# A nanobody against the sheet face of a NifU domain

A tyrosine stands on a β-strand of the NIF system FeS cluster assembly NifU C-terminal domain-containing protein, offering an aromatic ring amid aliphatic and acidic side chains. This bacterial protein is the target, and the binder is a nanobody. All structures and effects on binding described here come from computer prediction, not from experiments.

Target: MVSKEAVIEALETIRPFLQRDGGDLEFVDVDENGAVYVRLLGVCGGCPISNLTLKNLIESQLAEMVEGVTEVIDLTGEE

Starting nanobody: QVQLVESGGGLVQAGGSLRLSCAASGSISDFNLMGWYRQAPGKQRELVAVIFRSGSRYYADSVEGRSTISSDNAKNTVYLQLSSLKPEDTAVYYCNALSRTDYESGRYERYWGQGTQVTVSS

The two are predicted to dock like this:
């Protein structure tokens, strides 16, 4: 079972890197399968990296930091 | 295959209420989440509310305290009750659903409705 608190703490360590480039993220929830739901915020007036690429990078980082995380799903609705 | 059909939109005066409905049809009836987004003219589409299969609910700050999302699992239907409506809530409201289509690969499929117009007059 994935710890919601551990996910939130891990995301807080990731946020500064996004904020440096004018973006951010917000935690929404984590389900019993280890999927972490987020909103990608404020990104990309000039950013060359797609939201898909960003969520994949966050997913890789979270999976290393928090046991049980299987994926990250972006809920911004841009697609 | 899967269709989402919204209803309940319309014109309402500021301070009023509306209840939006979204019925899902097709072969997939057990979504990981269902929810509502909205898009005002010239703006990006934004999340309004989500209900997860667990029953957990999430509301965007802009509607927190003024909206309630609920579901009727027997009918594969989700509802969004909007109250204390403001002109700023004027937008097309879209139903959204997300389901896992391949457990082994972890792929999710998103489904969108056609949208229902909500117009709040001052």
């Amino acid at each position: 079972m994935v710890s919601k608190e551990a996910v939130i703490e891990a995301l807080e360590t990731i946020r500064p890197f996004l904020q440096r480039d004018g973006g951010d993220l917000e935690f929404v929830d984590v389900d019993e399968n280890g999927a972490v739901y987020v909103r990608l915020l404020g990104v990309c007036g000039g950013c060359p990296i797609s939201n898909l690429t960003l969520k994949n990078l966050i997913e890789s980082q979270l999976a290393e930091m928090v046991e049980g995380v299987t994926e990250v799903i972006d809920l911004t609705g841009e697609e | 295959q899967v269709q989402l059909v919204e209803s309940g939109g319309g014109l309402v005066q500021a301070g009023g209420s509306l209840r939006l409905s979204c019925a899902a049809s097709g072969s997939i009836s057990d979504f990981n989440l269902m929810g509502w987004y909205r898009q005002a003219p010239g703006k990006q589409r934004e999340l309004v509310a989500v209900i997860f299969r667990s029953g957990s609910r999430y509301y965007a700050d802009s509607v927190e305290g003024r909206s309630t999302i609920s579901s009727d699992n027997a009918k594969n239907t989700v509802y969004l009750q909007l109250s204390s409506l403001k002109p700023e809530d004027t937008a097309v409201y879209y139903c959204n659903a997300l389901s896992r289509t391949d457990y082994e690969s972890g792929r999710y499929e998103r489904y969108w409705g056609q949208g229902t117009q909500v117009t709040v007059s001052s």

Both chains are numbered sequentially, without an antibody numbering scheme. At the outset, binder Leu33 and Phe52 rest against that tyrosine, target Tyr37. The binder's own Tyr37, in the framework, hydrogen-bonds to the backbone of target Leu75. Every edit is to the binder, and each variant is built on and compared with the baseline, the best design so far.

## 1. p.Phe52Tyr and p.Tyr108Leu

Predicted affinity decreases sharply, and no reliable pose emerges. In the baseline, Phe52 of CDR2 covers target Val28, Asp29 and Tyr37, while Tyr108 of CDR3 lies against target Glu71 and Ile73. One patch receives a hydroxyl and the other loses a ring; either could be responsible.

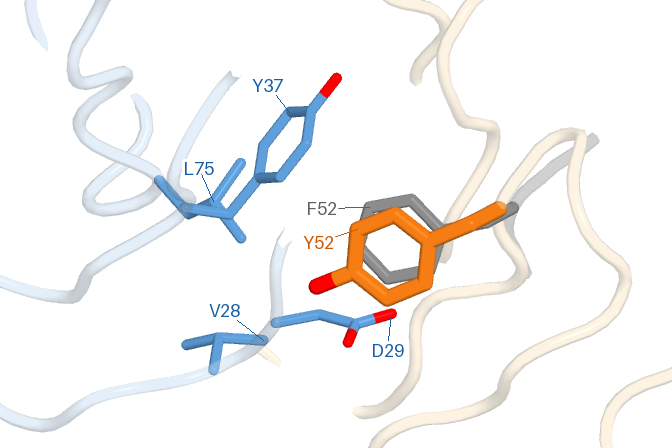
The edit p.Phe52Tyr near target Val28, Asp29 and Tyr37, with the old side chain gray, the new one orange and target residues blue. Dashes in these pictures mark polar contacts in a single prediction; the description keeps to bonds found in a majority of the models.

## 2. p.Ser56Ile and p.Leu98Ser

The pair brings a large decrease in predicted affinity. Ser56 of CDR2 only grazes target Asp29, as Leu98 of CDR3 does target Ile73. Such light contacts hardly explain why the pose becomes uncertain, though both edits mismatch their neighbour's polarity.

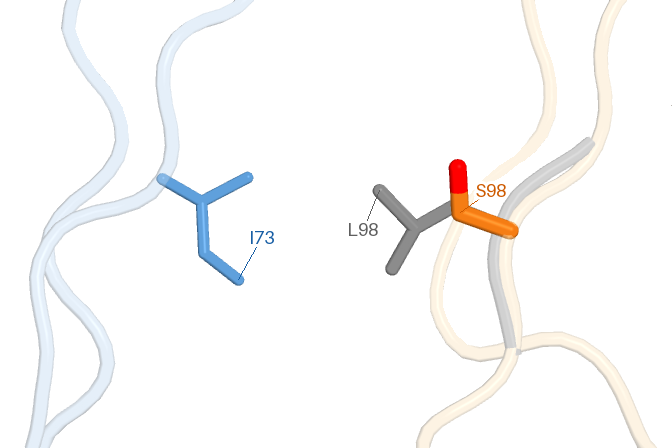
The edit p.Leu98Ser by target Ile73, overlaid on the baseline pose.

## 3. p.Arg53Thr and p.Arg100Asn

Predicted affinity is essentially unchanged, and the baseline stays. Position 53 in CDR2 makes no lasting contact either way. In CDR3, Arg100's salt bridge with target Glu71 gives way to a faint touch, suggesting that this ion pair is dispensable here.

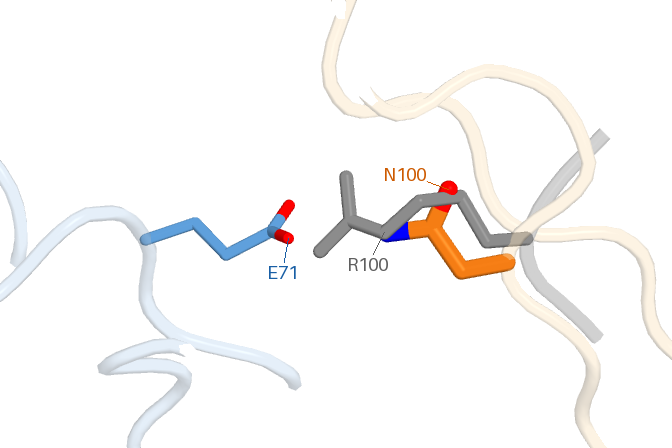
The edit p.Arg100Asn beside target Glu71.

## 4. p.Phe52Tyr and p.Tyr58Leu

Predicted affinity decreases steeply, leaving no dependable pose. Tyr58 of CDR2 normally hydrogen-bonds to target Glu26 and Arg39 and lies across them and Val28. Leucine cannot supply those bonds, but the hydroxyl added at 52 may also contribute.

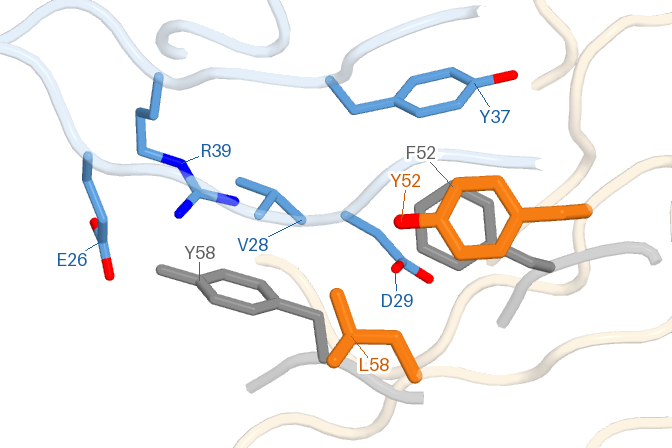
The edits p.Phe52Tyr and p.Tyr58Leu with target Glu26, Val28, Tyr37 and Arg39.

## 5. p.Tyr108Val and p.Arg110Asp

A large decrease in predicted affinity follows, and the binder cannot be placed with confidence. Arg110 of CDR3 had bonded to the backbone of target Asp74 and paired with target Glu79. Aspartate plausibly repels this acidic edge, while valine offers target Ile73 less surface than tyrosine.

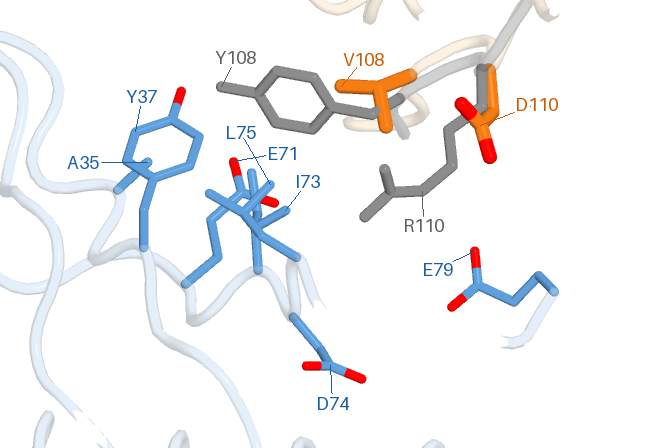
The edits p.Tyr108Val and p.Arg110Asp, overlaid on the baseline pose near target Ile73, Asp74 and Glu79.

## 6. p.Phe52Lys and p.Tyr108Met

Predicted affinity decreases greatly, with no trustworthy pose. Lysine might suit target Asp29, but it brings charge to the nonpolar surface of target Val28 and Tyr37. Methionine simultaneously removes the ring over target Ile73, so the cause is unresolved.

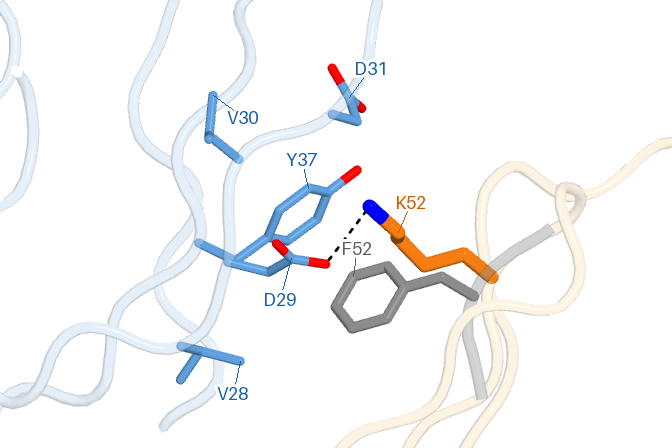
The edit p.Phe52Lys near target Val28, Asp29 and Tyr37.

## 7. p.Gly106Lys and p.Tyr108Leu

Predicted affinity increases, and both edits enter the baseline. Where Gly106 of CDR3 just brushed target Glu71, lysine lies along it and forms a salt bridge with target Glu59. Leu108 keeps the contact with target Ile73 but not Glu71, so lysine may be taking over part of the old ring's role. Elsewhere, binder Tyr103 meets target Asn33, and binder Tyr37 loses its packing against target Leu75.

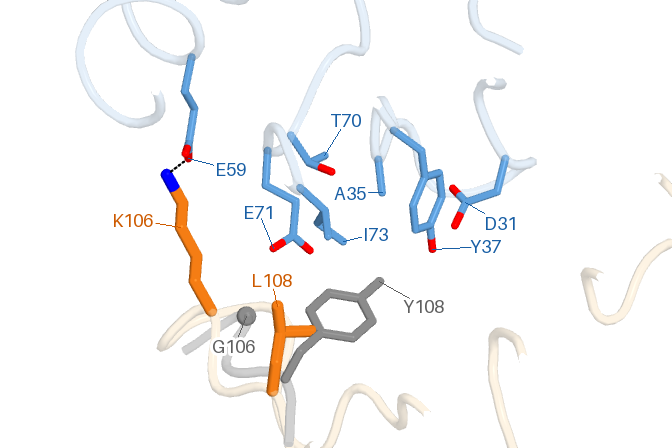
The edits p.Gly106Lys and p.Tyr108Leu with target Glu59, Glu71 and Ile73.

## 8. p.Phe52Trp and p.Arg100His

Here predicted affinity decreases. Trp52 covers the same three target residues as phenylalanine, and His100 replaces the salt bridge to target Glu71 with a hydrogen bond. Binder Tyr58 no longer leans on target Glu26. Since variant 3 tolerates losing that bridge, the bulkier ring is the likelier cause.

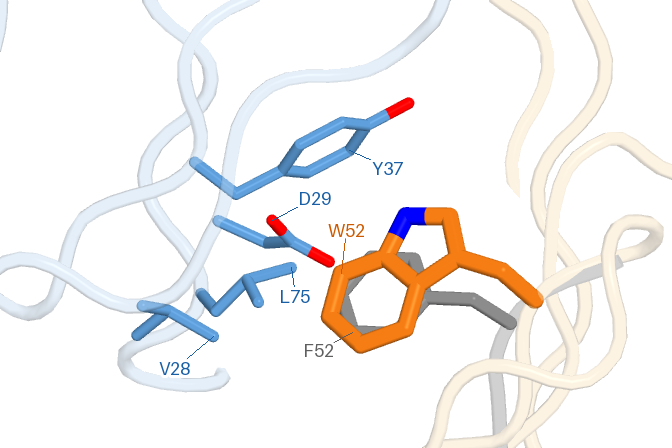
The edit p.Phe52Trp against target Val28, Asp29 and Tyr37.

## 9. p.Ser56His and p.Tyr58Asn

The outcome is a decrease in predicted affinity. His56 gains a hydrogen bond and close contact with target Asp29, but Asn58 reaches only target Val28, giving up Glu26 and Arg39. The lost aromatic surface and its bonds probably outweigh the gain.

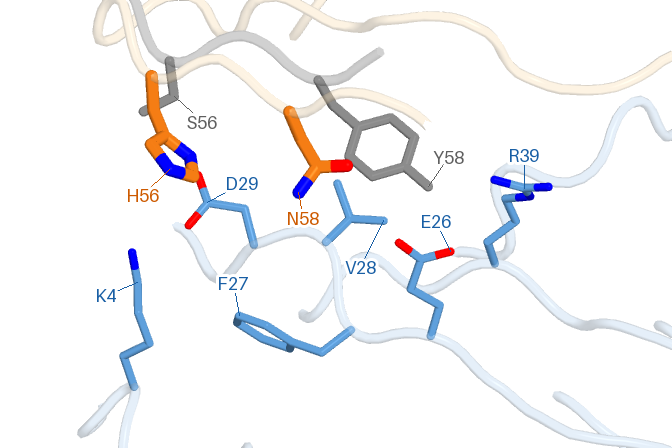
The edits p.Ser56His and p.Tyr58Asn with target Glu26, Val28, Asp29 and Arg39.

## 10. p.Phe52Arg and p.Arg100Lys

Predicted affinity decreases drastically, and the pose is undetermined. Lys100 preserves the charge facing target Glu71, whereas Arg52 puts a charged group where a ring met target Val28 and Tyr37. That harsher change is the more plausible cause.

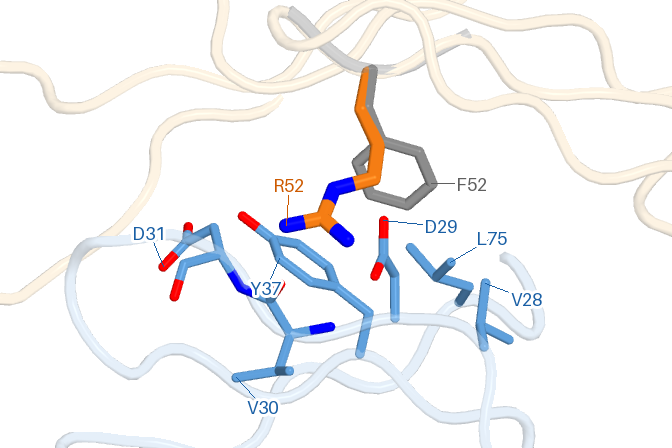
The edit p.Phe52Arg, overlaid on the baseline pose near target Val28, Asp29 and Tyr37.

## 11. p.Asn32Phe and p.Lys106Thr

With these edits, predicted affinity decreases sharply and no credible pose remains. Asn32 of CDR1 only skims target Asp31 and Tyr37, and phenylalanine may crowd them. Threonine lacks the reach and charge with which Lys106 engages target Glu59 and Glu71.

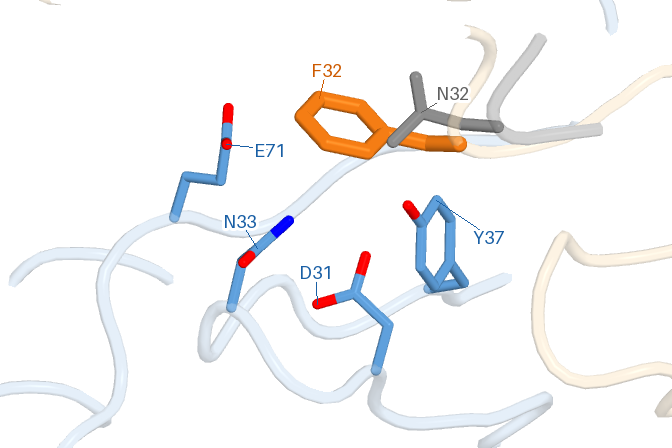
The edit p.Asn32Phe near target Asp31 and Tyr37.

## 12. p.Leu33Gln and p.Phe52Ile

A steep decrease in predicted affinity results, without a reliable pose. Leu33 of CDR1 and Phe52 both contact target Tyr37. Making one polar and the other branched and non-aromatic probably disrupts the hydrophobic cover over that ring.

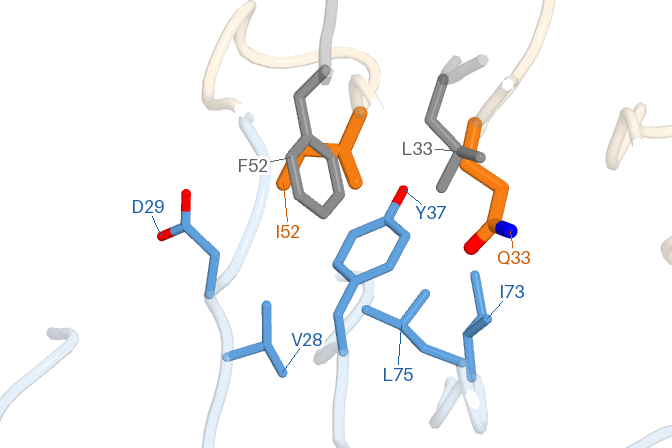
The edits p.Leu33Gln and p.Phe52Ile around target Tyr37.

## 13. p.Asn32Glu and p.Ser99Glu

Predicted affinity increases, making this the baseline. The edited residues' contacts do not explain why: Glu32 sits near the like charge of target Asp31, and position 99 in CDR3 has no stable contact before or after. Binder Leu33 and Tyr37 both gain packing against target Leu75, which may compensate as Leu98 leaves target Ile73 and Lys106 loses its bridge to target Glu59.

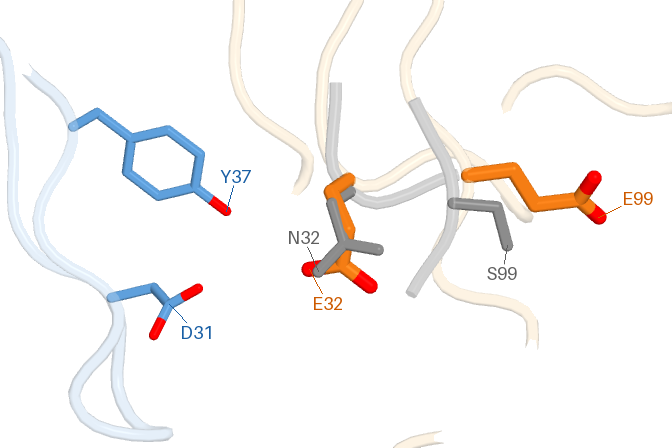
The edits p.Asn32Glu and p.Ser99Glu, with target Asp31 and Tyr37.

## 14. p.Phe52Met and p.Leu108Ile

Predicted affinity holds about level, so neither edit is kept. Met52 retains target Asp29 and Tyr37 but not Val28, Ile108 still meets target Ile73, and binder Tyr58 loses packing against target Glu26. A flexible, unbranched hydrophobic chain can apparently stand in for the ring at 52.

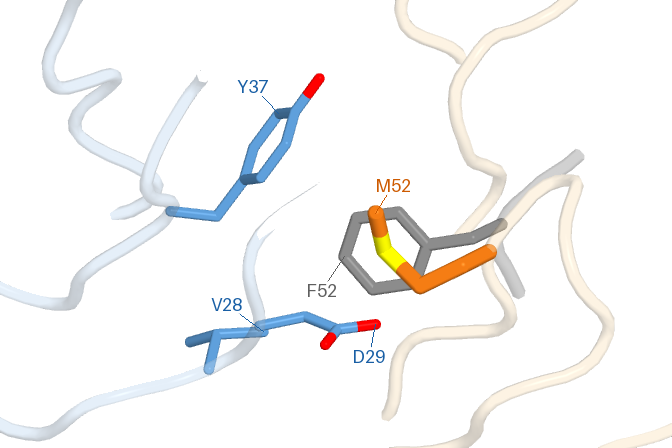
The edit p.Phe52Met beside target Val28, Asp29 and Tyr37.

## 15. p.Tyr58Trp and p.Thr101Val

Predicted affinity increases, and the baseline takes both edits. Trp58 rests on target Val28 and Arg39, without tyrosine's hydrogen bonds or its contact with target Glu26. A broad ring may therefore matter more than those bonds. Position 101 in CDR3 has no persistent contact either way, but an indirect contribution cannot be excluded.

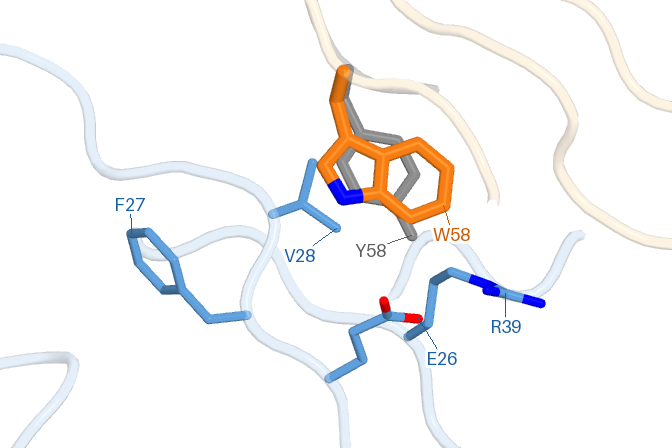
The edit p.Tyr58Trp with target Glu26, Val28 and Arg39.

## 16. p.Phe52Leu and p.Arg100Lys

Predicted affinity decreases greatly, and the pose is unreliable. Leucine may fit target Val28, Asp29 and Tyr37 less well than a flat ring or pliable methionine. However, Lys100, opposite target Glu71, also appears in variant 10 and could share the blame.

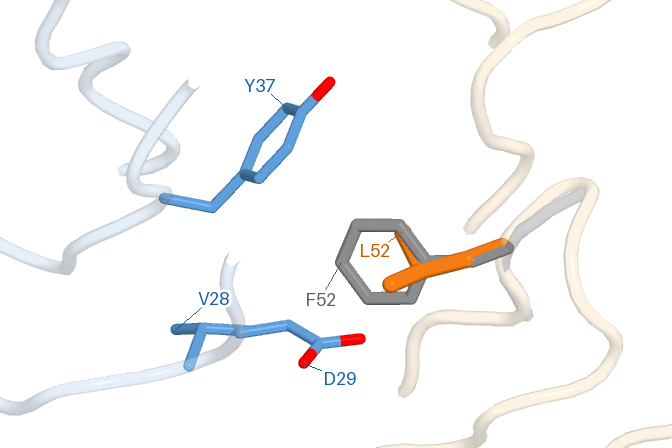
The edit p.Phe52Leu, overlaid on the baseline pose near target Val28, Asp29 and Tyr37.

## 17. p.Trp58Tyr and p.Lys106Gly

These reversions cause a large decrease in predicted affinity, and the pose shifts. Tyr58 recovers its hydrogen bonds to target Glu26 and Arg39. Glycine forfeits Lys106's contact with target Glu71 and its hydrogen bond to the backbone of target Thr70. Because Tyr58 serves adequately in earlier baselines, losing lysine probably matters more. The Gly106 and Leu108 pairing also occurs in variant 1 and may help explain that result.

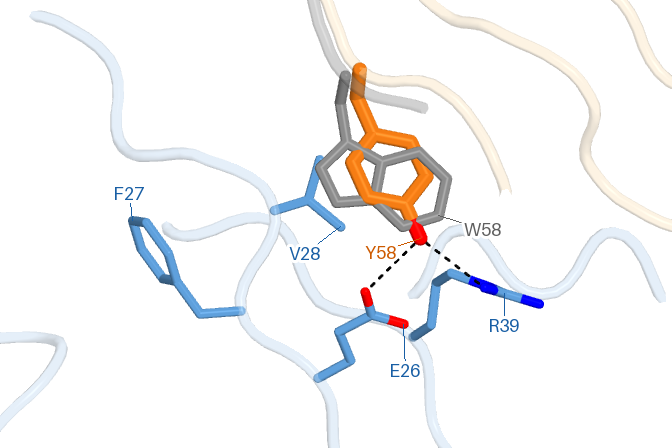
The edit p.Trp58Tyr near target Glu26, Val28 and Arg39.

## 18. p.Phe52Trp and p.Arg110Lys

Predicted affinity decreases sharply, with no convincing pose. Tryptophan adds bulk over target Tyr37, as in variant 8. Lysine keeps the charge at 110 but may be unable to engage both the backbone of target Asp74 and the side chain of Glu79, as arginine does.

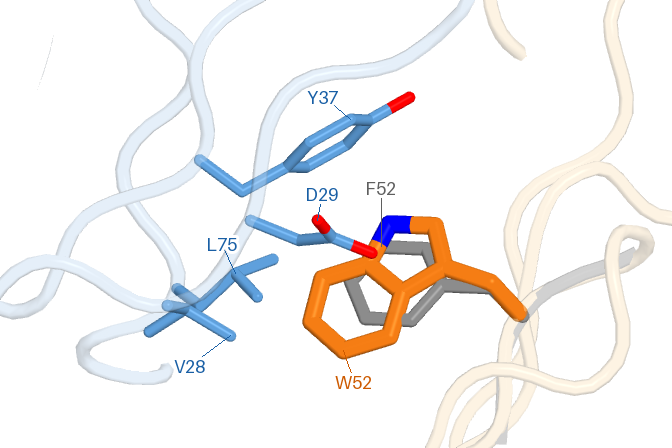
The edit p.Phe52Trp, overlaid on the baseline pose near target Val28, Tyr37 and Leu75.

## The resulting design

Variant 15 is the best overall, carrying p.Asn32Glu, p.Tyr58Trp, p.Ser99Glu, p.Thr101Val, p.Gly106Lys and p.Tyr108Leu. Its predicted affinity is far above that of the start, although its modelled interface is only moderately certain.

Final nanobody: QVQLVESGGGLVQAGGSLRLSCAASGSISDFELMGWYRQAPGKQRELVAVIFRSGSRWYADSVEGRSTISSDNAKNTVYLQLSSLKPEDTAVYYCNALERVDYESKRLERYWGQGTQVTVSS

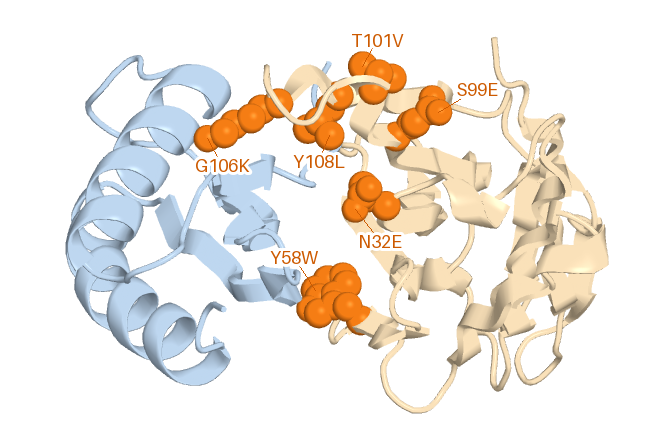
The final complex, with the target pale blue, the binder pale orange and side chains that differ from the start as orange spheres.

## What the target asks of a binder

The predictions favor hydrophobic cover over target Val28, Tyr37 and Leu75: leucine at binder position 33, phenylalanine or perhaps methionine at 52, and a large aromatic at 58 against target Val28 and Arg39. Framework Tyr37, Leu47 and Trp112, never edited, extend the contact across target Arg39, Leu75 and Gly77.

From CDR3, they favor lysine at 106 beside target Thr70 and Glu71, leucine or isoleucine at 108 against target Ile73, and arginine at 110 for target Asp74 and Glu79. The salt bridge from Arg100 appears less important.

They disfavor charged, enlarged or branched side chains at 52, smaller ones at 58, replacing Arg110, and giving up Tyr108 without Lys106 in place. Because every variant pairs two edits, each of these preferences remains an inference.